Student: A methionine sits in a helix at this site, amid greasy side chains with acidic ones around them. It belongs to our target, the acyl carrier protein of Streptococcus.

The target sequence: MTRQAIFEKVVAIAAEYLEEGVVLTEESSVQDGFADSVQLMEFIISLEDAFGIEISDDAVDQFSNLGSVVDYIEANIS

The starting design, an 88-residue minibinder: SPYAGMSDEEIAKKAIEIVDENREDFGSEVLAGRDALVEALEEYEKNKSEYNRKKLREARQELLEAVRKQEPSPTVKELLRVLLQPLN

How does the binder meet that methionine?

Tutor: Its fourth helix lies across the methionine, target M41, with further contacts from the third helix and the loop between them. Every structure and every effect on binding here is computed, not measured. Each mutant is compared with the working design, for now the starting one, and mutations are always in the binder.

Student: Binder R68 forms a salt bridge with target E42, and binder L80 rests on M41 and E42. What do R68N and L80N do?

Tutor: Predicted affinity decreases sharply, and no reliable complex emerges. Losing a charge pair and a hydrophobic contact could each be costly, but their shares cannot be separated.

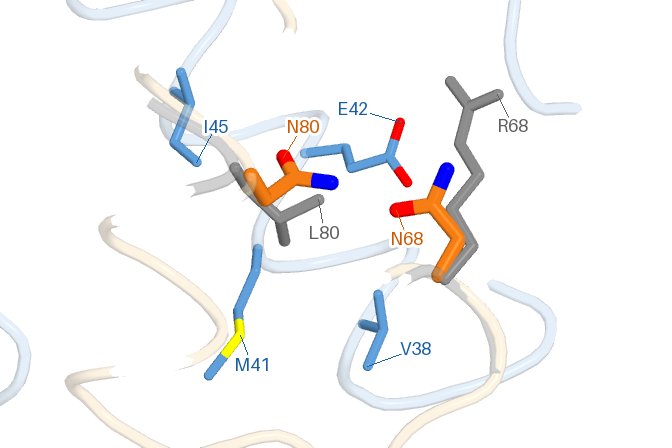
R68N and L80N near target V38, M41, E42 and I45, with old side chains gray, new ones orange and target residues blue. Here and below, any dashes link polar atoms that lie close in one sampled model; only those that persist from model to model count as bonds in the text.

Student: What about V67M with K77R? V67 has no steady contact, while K77 touches target M41 and pairs with D57.

Tutor: This mutant scores above the start and becomes the working design. The pose shifts: R77 reaches target M41 and V60 and pairs with D61, while M67 grazes V38. Binder L64 now meets V38, and R68 trades E42 for D36. Arginine's longer reach may help, though neither mutation is tested alone.

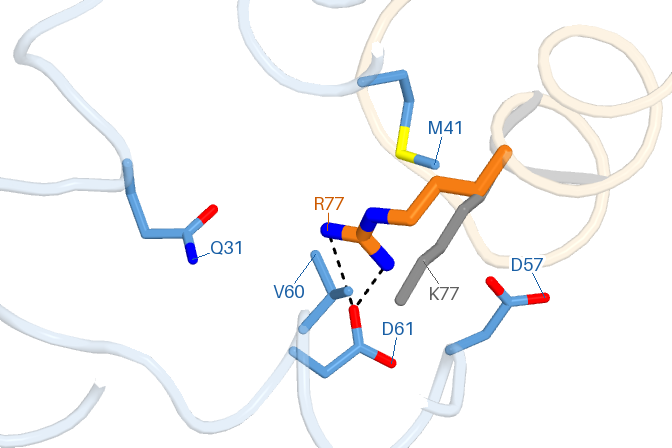
K77R beside target M41, D57, V60 and D61.

Student: M67 only brushes target V38, as loop residues Q70 and P72 do S37. How do M67W, Q70Y and P72L fare?

Tutor: They underperform badly in silico, with no trustworthy placement of the binder. So much added bulk may crowd this edge, but no contacts are available to confirm it.

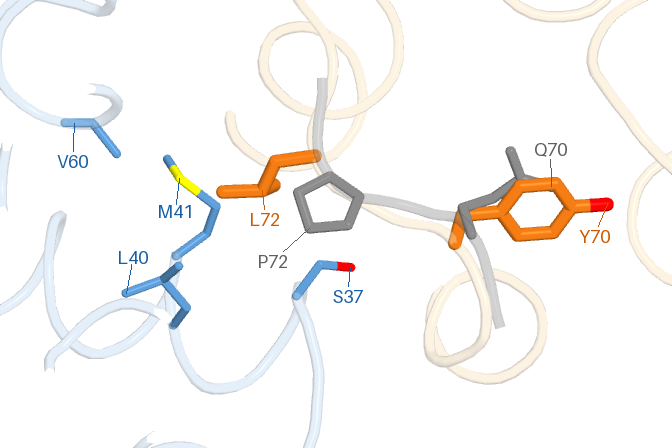
P72L and Q70Y near target S37, L40, M41 and V60.

Student: Take R53K, K69R and P72F. Binder R53 and K69 make no lasting contact in the third helix, and P72 skims target S37.

Tutor: Predicted affinity increases, and all three carry forward. F72 settles against target S37, L40, M41 and V60, with a backbone hydrogen bond to S37. K53 and R69 stay out of contact, so the ring covering hydrophobic surface is the likeliest cause, although it is not isolated.

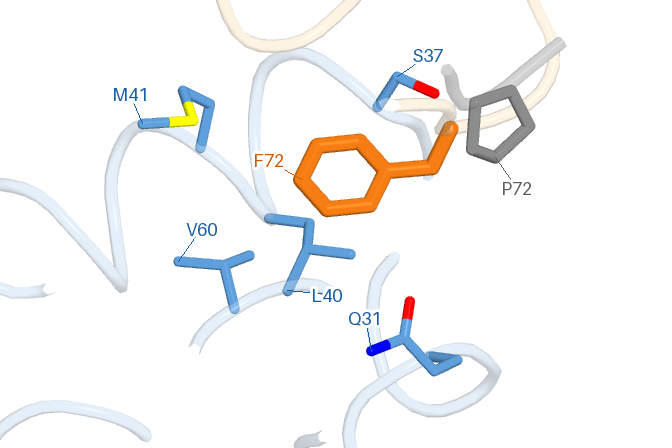
P72F with target Q31, S37, L40, M41 and V60.

Student: R81, in the fourth helix, touches target M41, pairs with E48 and hydrogen-bonds to the I55 backbone. What happens with R81E?

Tutor: It is a much poorer predicted binder. E81 keeps M41 but brings its negative charge close to E48, probably turning attraction into repulsion. Binder R77 also loses its salt bridge to D61.

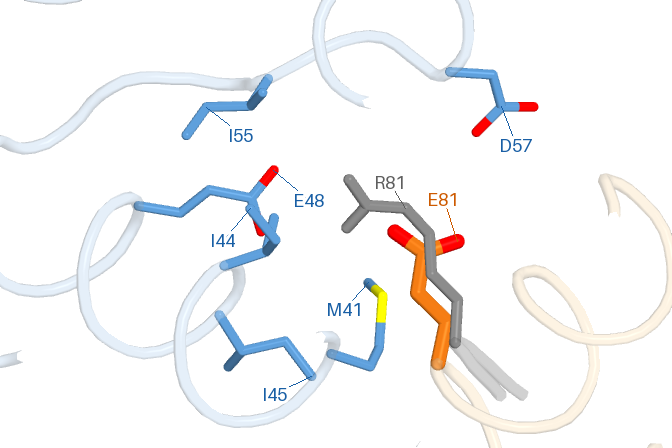
R81E among target M41, I45, E48, I55 and D57.

Student: And R68T, F72I and R81K? R68 meets target D36 and V38, F72 covers the patch around L40, and R81 holds E48 and I55.

Tutor: The calculation strongly disfavors them. T68 retains its neighbors without the salt bridge, I72 no longer reaches L40 or V60, and K81 pairs with D57 but gives up E48 and I55. Each shorter side chain sacrifices something, so the blame may be shared.

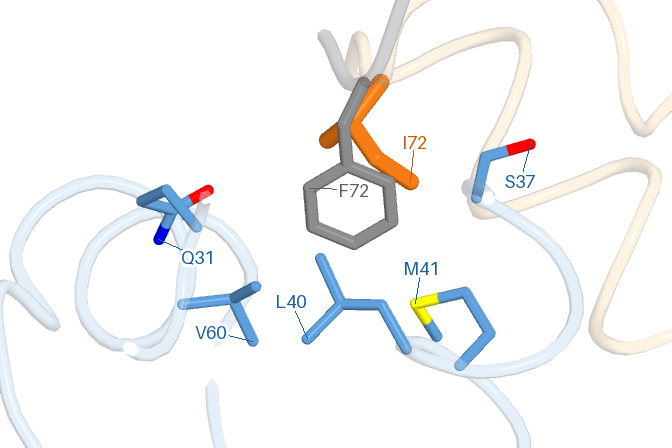
F72I beside target S37, L40, M41 and V60.

Student: What if R81I puts a hydrophobic residue where arginine spans target M41, E48 and I55?

Tutor: That scores far below the working design. I81 hardly reaches M41 and makes neither polar link. With no like charge involved this time, the result suggests that arginine's own interactions matter.

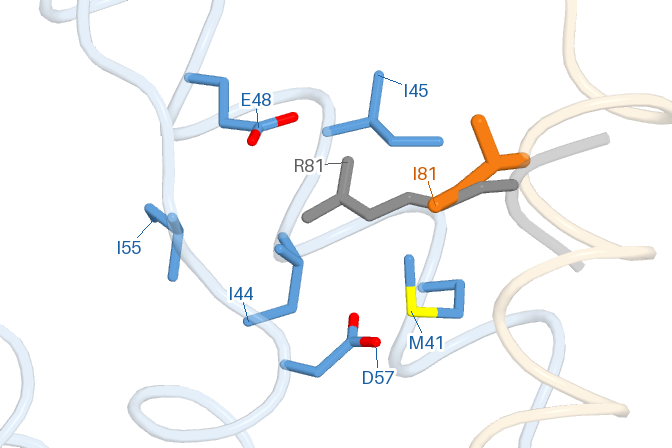
R81I facing target M41, I45, E48 and I55.

Student: R77 lies on target M41 and V60, bonds to the D57 backbone and pairs with D61. What does R77W give?

Tutor: A better predicted binder, which becomes the working design. W77 spreads over target S37, L40, M41, D57, V60 and D61, and hydrogen-bonds to D61. The broad indole probably buries more hydrophobic surface while its NH still serves the acid. Binder F72 moves from M41 toward Q31 and D36, and M67 gains a backbone hydrogen bond to S37.

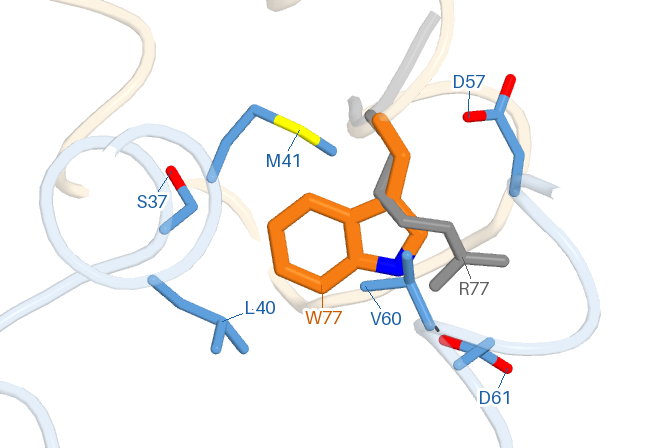
R77W against target S37, L40, M41, D57, V60 and D61.

Student: Consider L64F, F72Y and P74I. L64 touches target V38, F72 lies along Q31, D36, S37 and L40, and P74 meets D61.

Tutor: The mutant falls far below the working design in silico and has no dependable pose. The larger groups may not fit, or the start of the fourth helix may need its proline. Both are guesses.

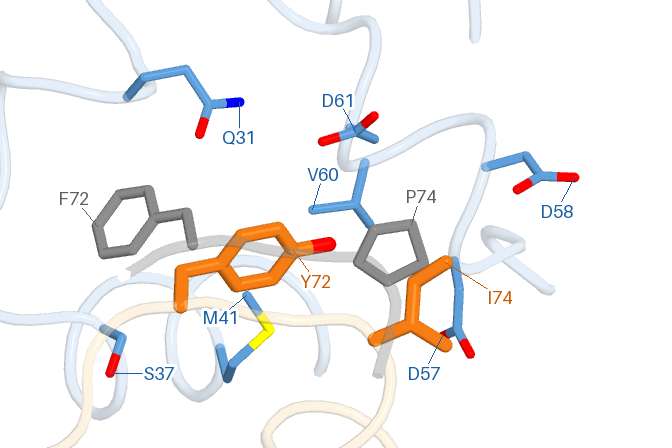
F72Y and P74I near target Q31, S37, M41 and D61.

Student: How about L64Q, Q70I and V76Q? L64 sits against target V38, and Q70 and V76 just skim S37.

Tutor: Predicted affinity drops steeply, and the complex becomes uncertain. Glutamine is plausibly a poor partner for the greasy V38, but the other mutations could matter as much.

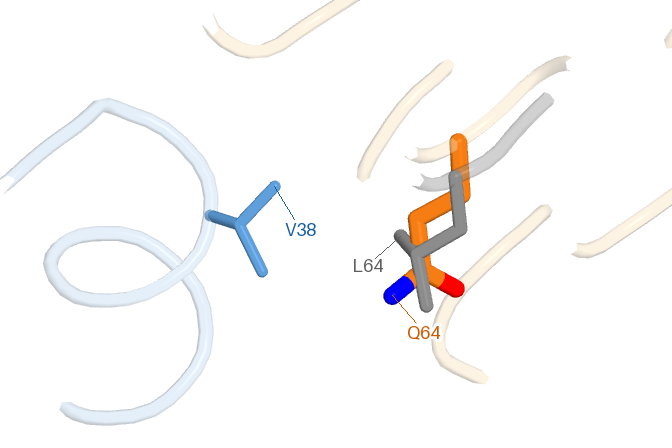
L64Q next to target V38.

Student: R81 now pairs with both target E48 and D57, besides meeting M41 and the I55 backbone. Where does R81Q land?

Tutor: Far below the working design. Q81 keeps only M41. Glutamine can donate hydrogen bonds, but it is shorter and neutral, so this spot appears to need length and positive charge as well as polarity.

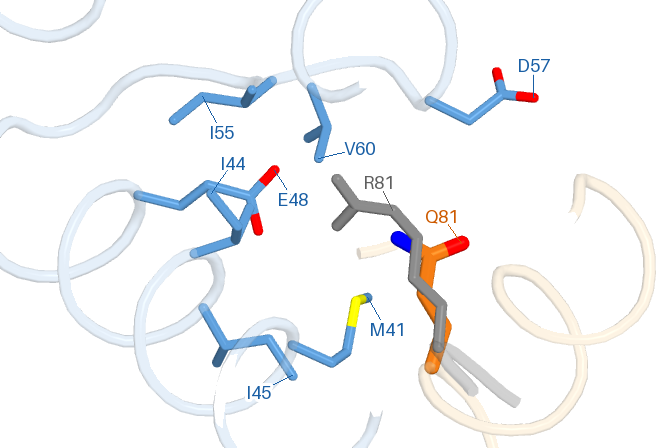
R81Q with target M41, E48, I55 and D57.

Student: What of L64M, R68Y and Q70M? L64 and R68 share target V38, R68 pairs with D36, and Q70 grazes S37.

Tutor: They are heavily disfavored by the calculation, which finds no convincing arrangement. Tyrosine cannot replace the salt bridge to D36, which is one possible cause among three changes.

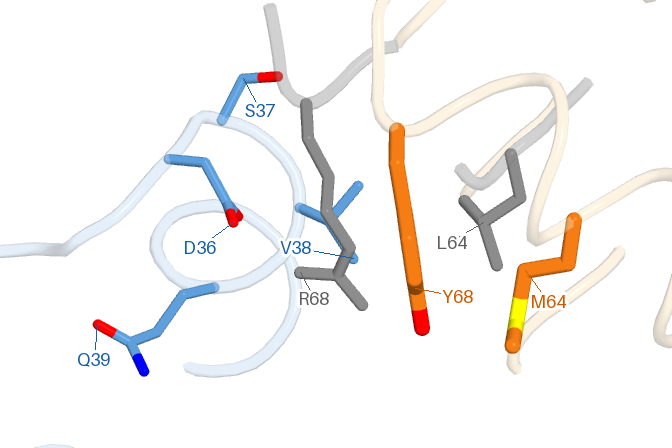
R68Y and L64M near target D36, S37, V38 and Q39.

Student: In the fourth helix, E78 lightly touches target D57, and L84 covers M41, E42 and I45. What follows from E78M with L84N?

Tutor: The pair underperforms in silico, plainly but not drastically. M78 leans on D57, while N84 keeps M41 and loses E42 and I45. Uncovering the hydrophobic I45 seems the likelier cost, though the mutations come together.

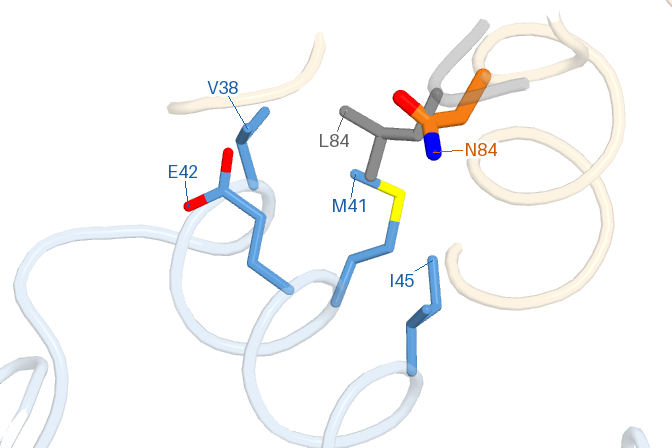
L84N beside target V38, M41, E42 and I45.

Student: Suppose we combine F72A, W77R and L84K. The two rings cover the area around target L40, and L84 lies on M41, E42 and I45.

Tutor: That is a far poorer predicted binder, with no credible docking. Arginine served at 77 earlier, but alongside either proline or phenylalanine at 72, and leucine at 84. Stripping so much hydrophobic surface at once probably leaves too little to hold the interface.

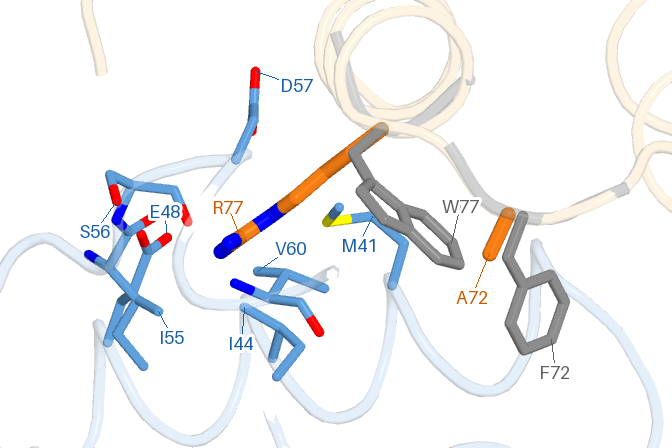
W77R and F72A with target M41, I44, D57 and V60.

Student: And S73D, L80E and R81K? S73 makes a backbone hydrogen bond to target D61, L80 contacts S37, V38 and M41, and R81 bridges E48 and D57.

Tutor: Predicted affinity decreases greatly, and the binder's position is unresolved. The mutant adds acids facing an acidic target, one of them at a greasy contact. That is a plausible cost, and lysine at 81 may add to it.

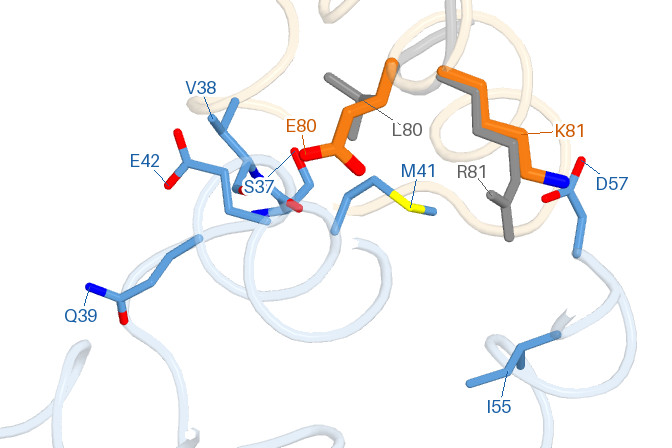
R81K and L80E near target V38, M41, E42 and D57.

Student: What does E78P do, given that E78 only brushes target D57?

Tutor: It scores about level with the working design, so E78 stays. P78 brushes D57 too, although binder M67 and F72 lose some contacts. This peripheral side chain seems to contribute little, and proline may be tolerated because it sits early in the helix.

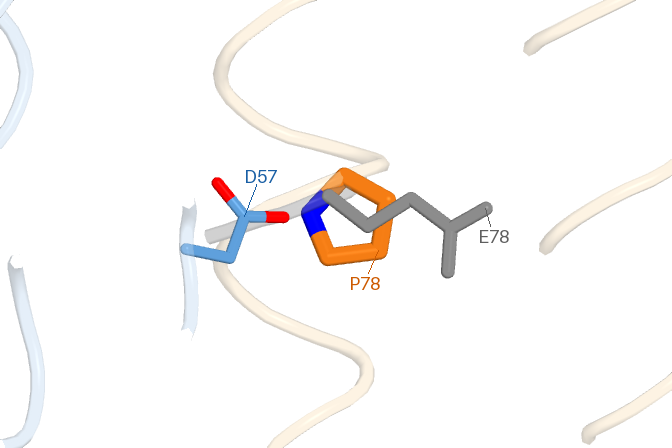
E78P next to target D57.

Student: How do F72H and W77L compare? F72 runs from target Q31 to L40, and W77 covers L40, M41 and V60 while bonding to D61.

Tutor: They underperform by a wide margin in silico. H72 keeps L40 and gains hydrogen bonds to Q31 and S37, but L77 holds only M41, D57 and V60, losing S37, L40 and D61. The new bonds apparently cannot make up for the smaller side chains.

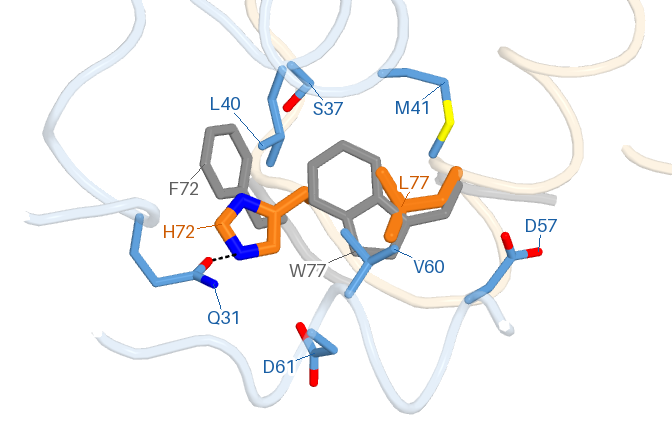
W77L and F72H among target Q31, S37, L40, M41, V60 and D61.

Student: P74 meets target D61, and L80 fits against S37, V38 and M41. What about P74N with L80V?

Tutor: The calculation strongly disfavors this mutant and yields no reliable pose. Valine is hydrophobic but shorter, and suits helices less well than leucine. Losing the proline could also unsettle the start of the helix.

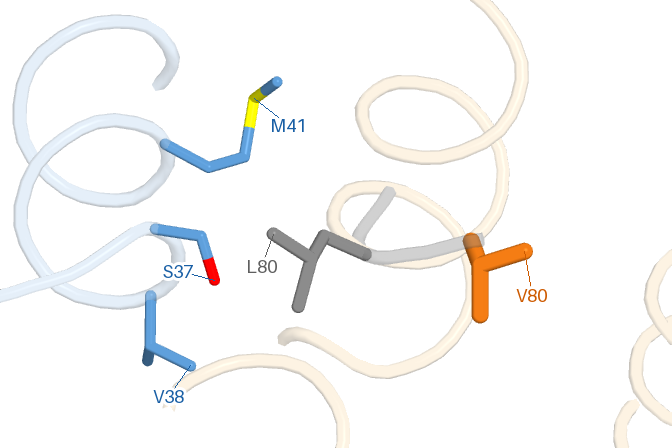
L80V near target S37, V38 and M41.

Student: Loop residue Q70 makes only glancing contact with target S37. What is the effect of Q70D?

Tutor: Predicted affinity falls a long way. D70 has no steady target contact, and binder W77 no longer lies against D61. Those small changes do not explain so large a loss, although extra negative charge near an acidic target may contribute.

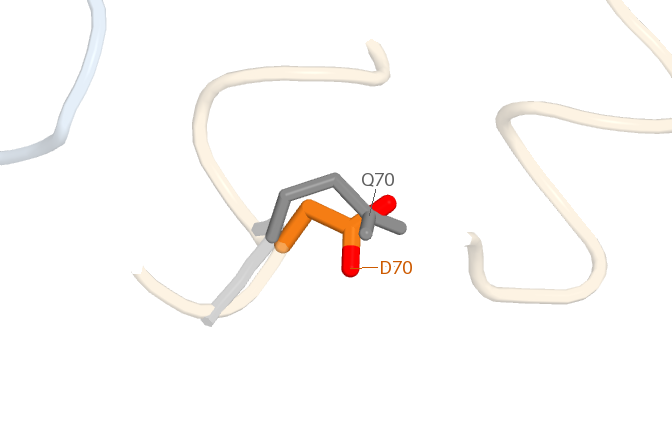
Q70D, with no target residue close enough to be drawn.

Student: Which design comes out best overall?

Tutor: The one reached with R77W. Relative to the start it carries R53K, V67M, K69R, P72F and K77W. It is a far better predicted binder, and its interface is modelled with confidence.

Its sequence: SPYAGMSDEEIAKKAIEIVDENREDFGSEVLAGRDALVEALEEYEKNKSEYNKKKLREARQELLEAMRRQEFSPTVWELLRVLLQPLN

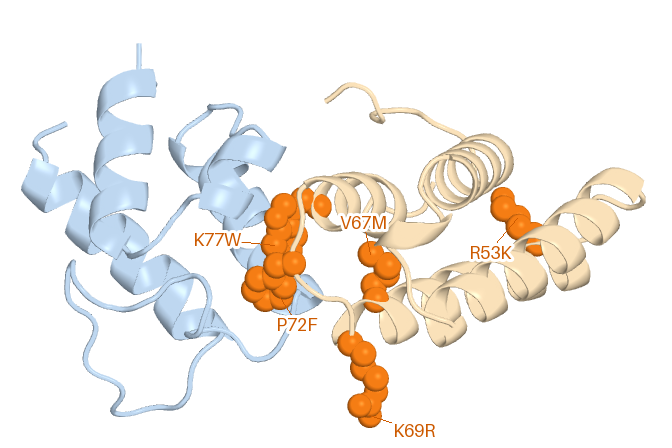
The whole final complex, with the target pale blue, the binder pale orange and side chains that differ from the start as orange spheres.

Student: So what does this target want from a binder?

Tutor: The predictions favor hydrophobic cover around target M41, with positive charges reaching the surrounding acids. The clearest evidence is for tryptophan at binder 77, spanning target L40, M41 and V60 and bonding to D61, and for arginine at binder 81, reaching E48, D57 and the I55 backbone.

Combined mutations give less direct support for phenylalanine at binder 72 over target L40, leucines at 64, 80 and 84 against V38, M41 and I45, and arginine at 68 beside D36. Binder 78 appears tolerant. The predictions argue against shortening the hydrophobic contacts or making them polar, against replacing R81, and against acids at binder 70 or 81.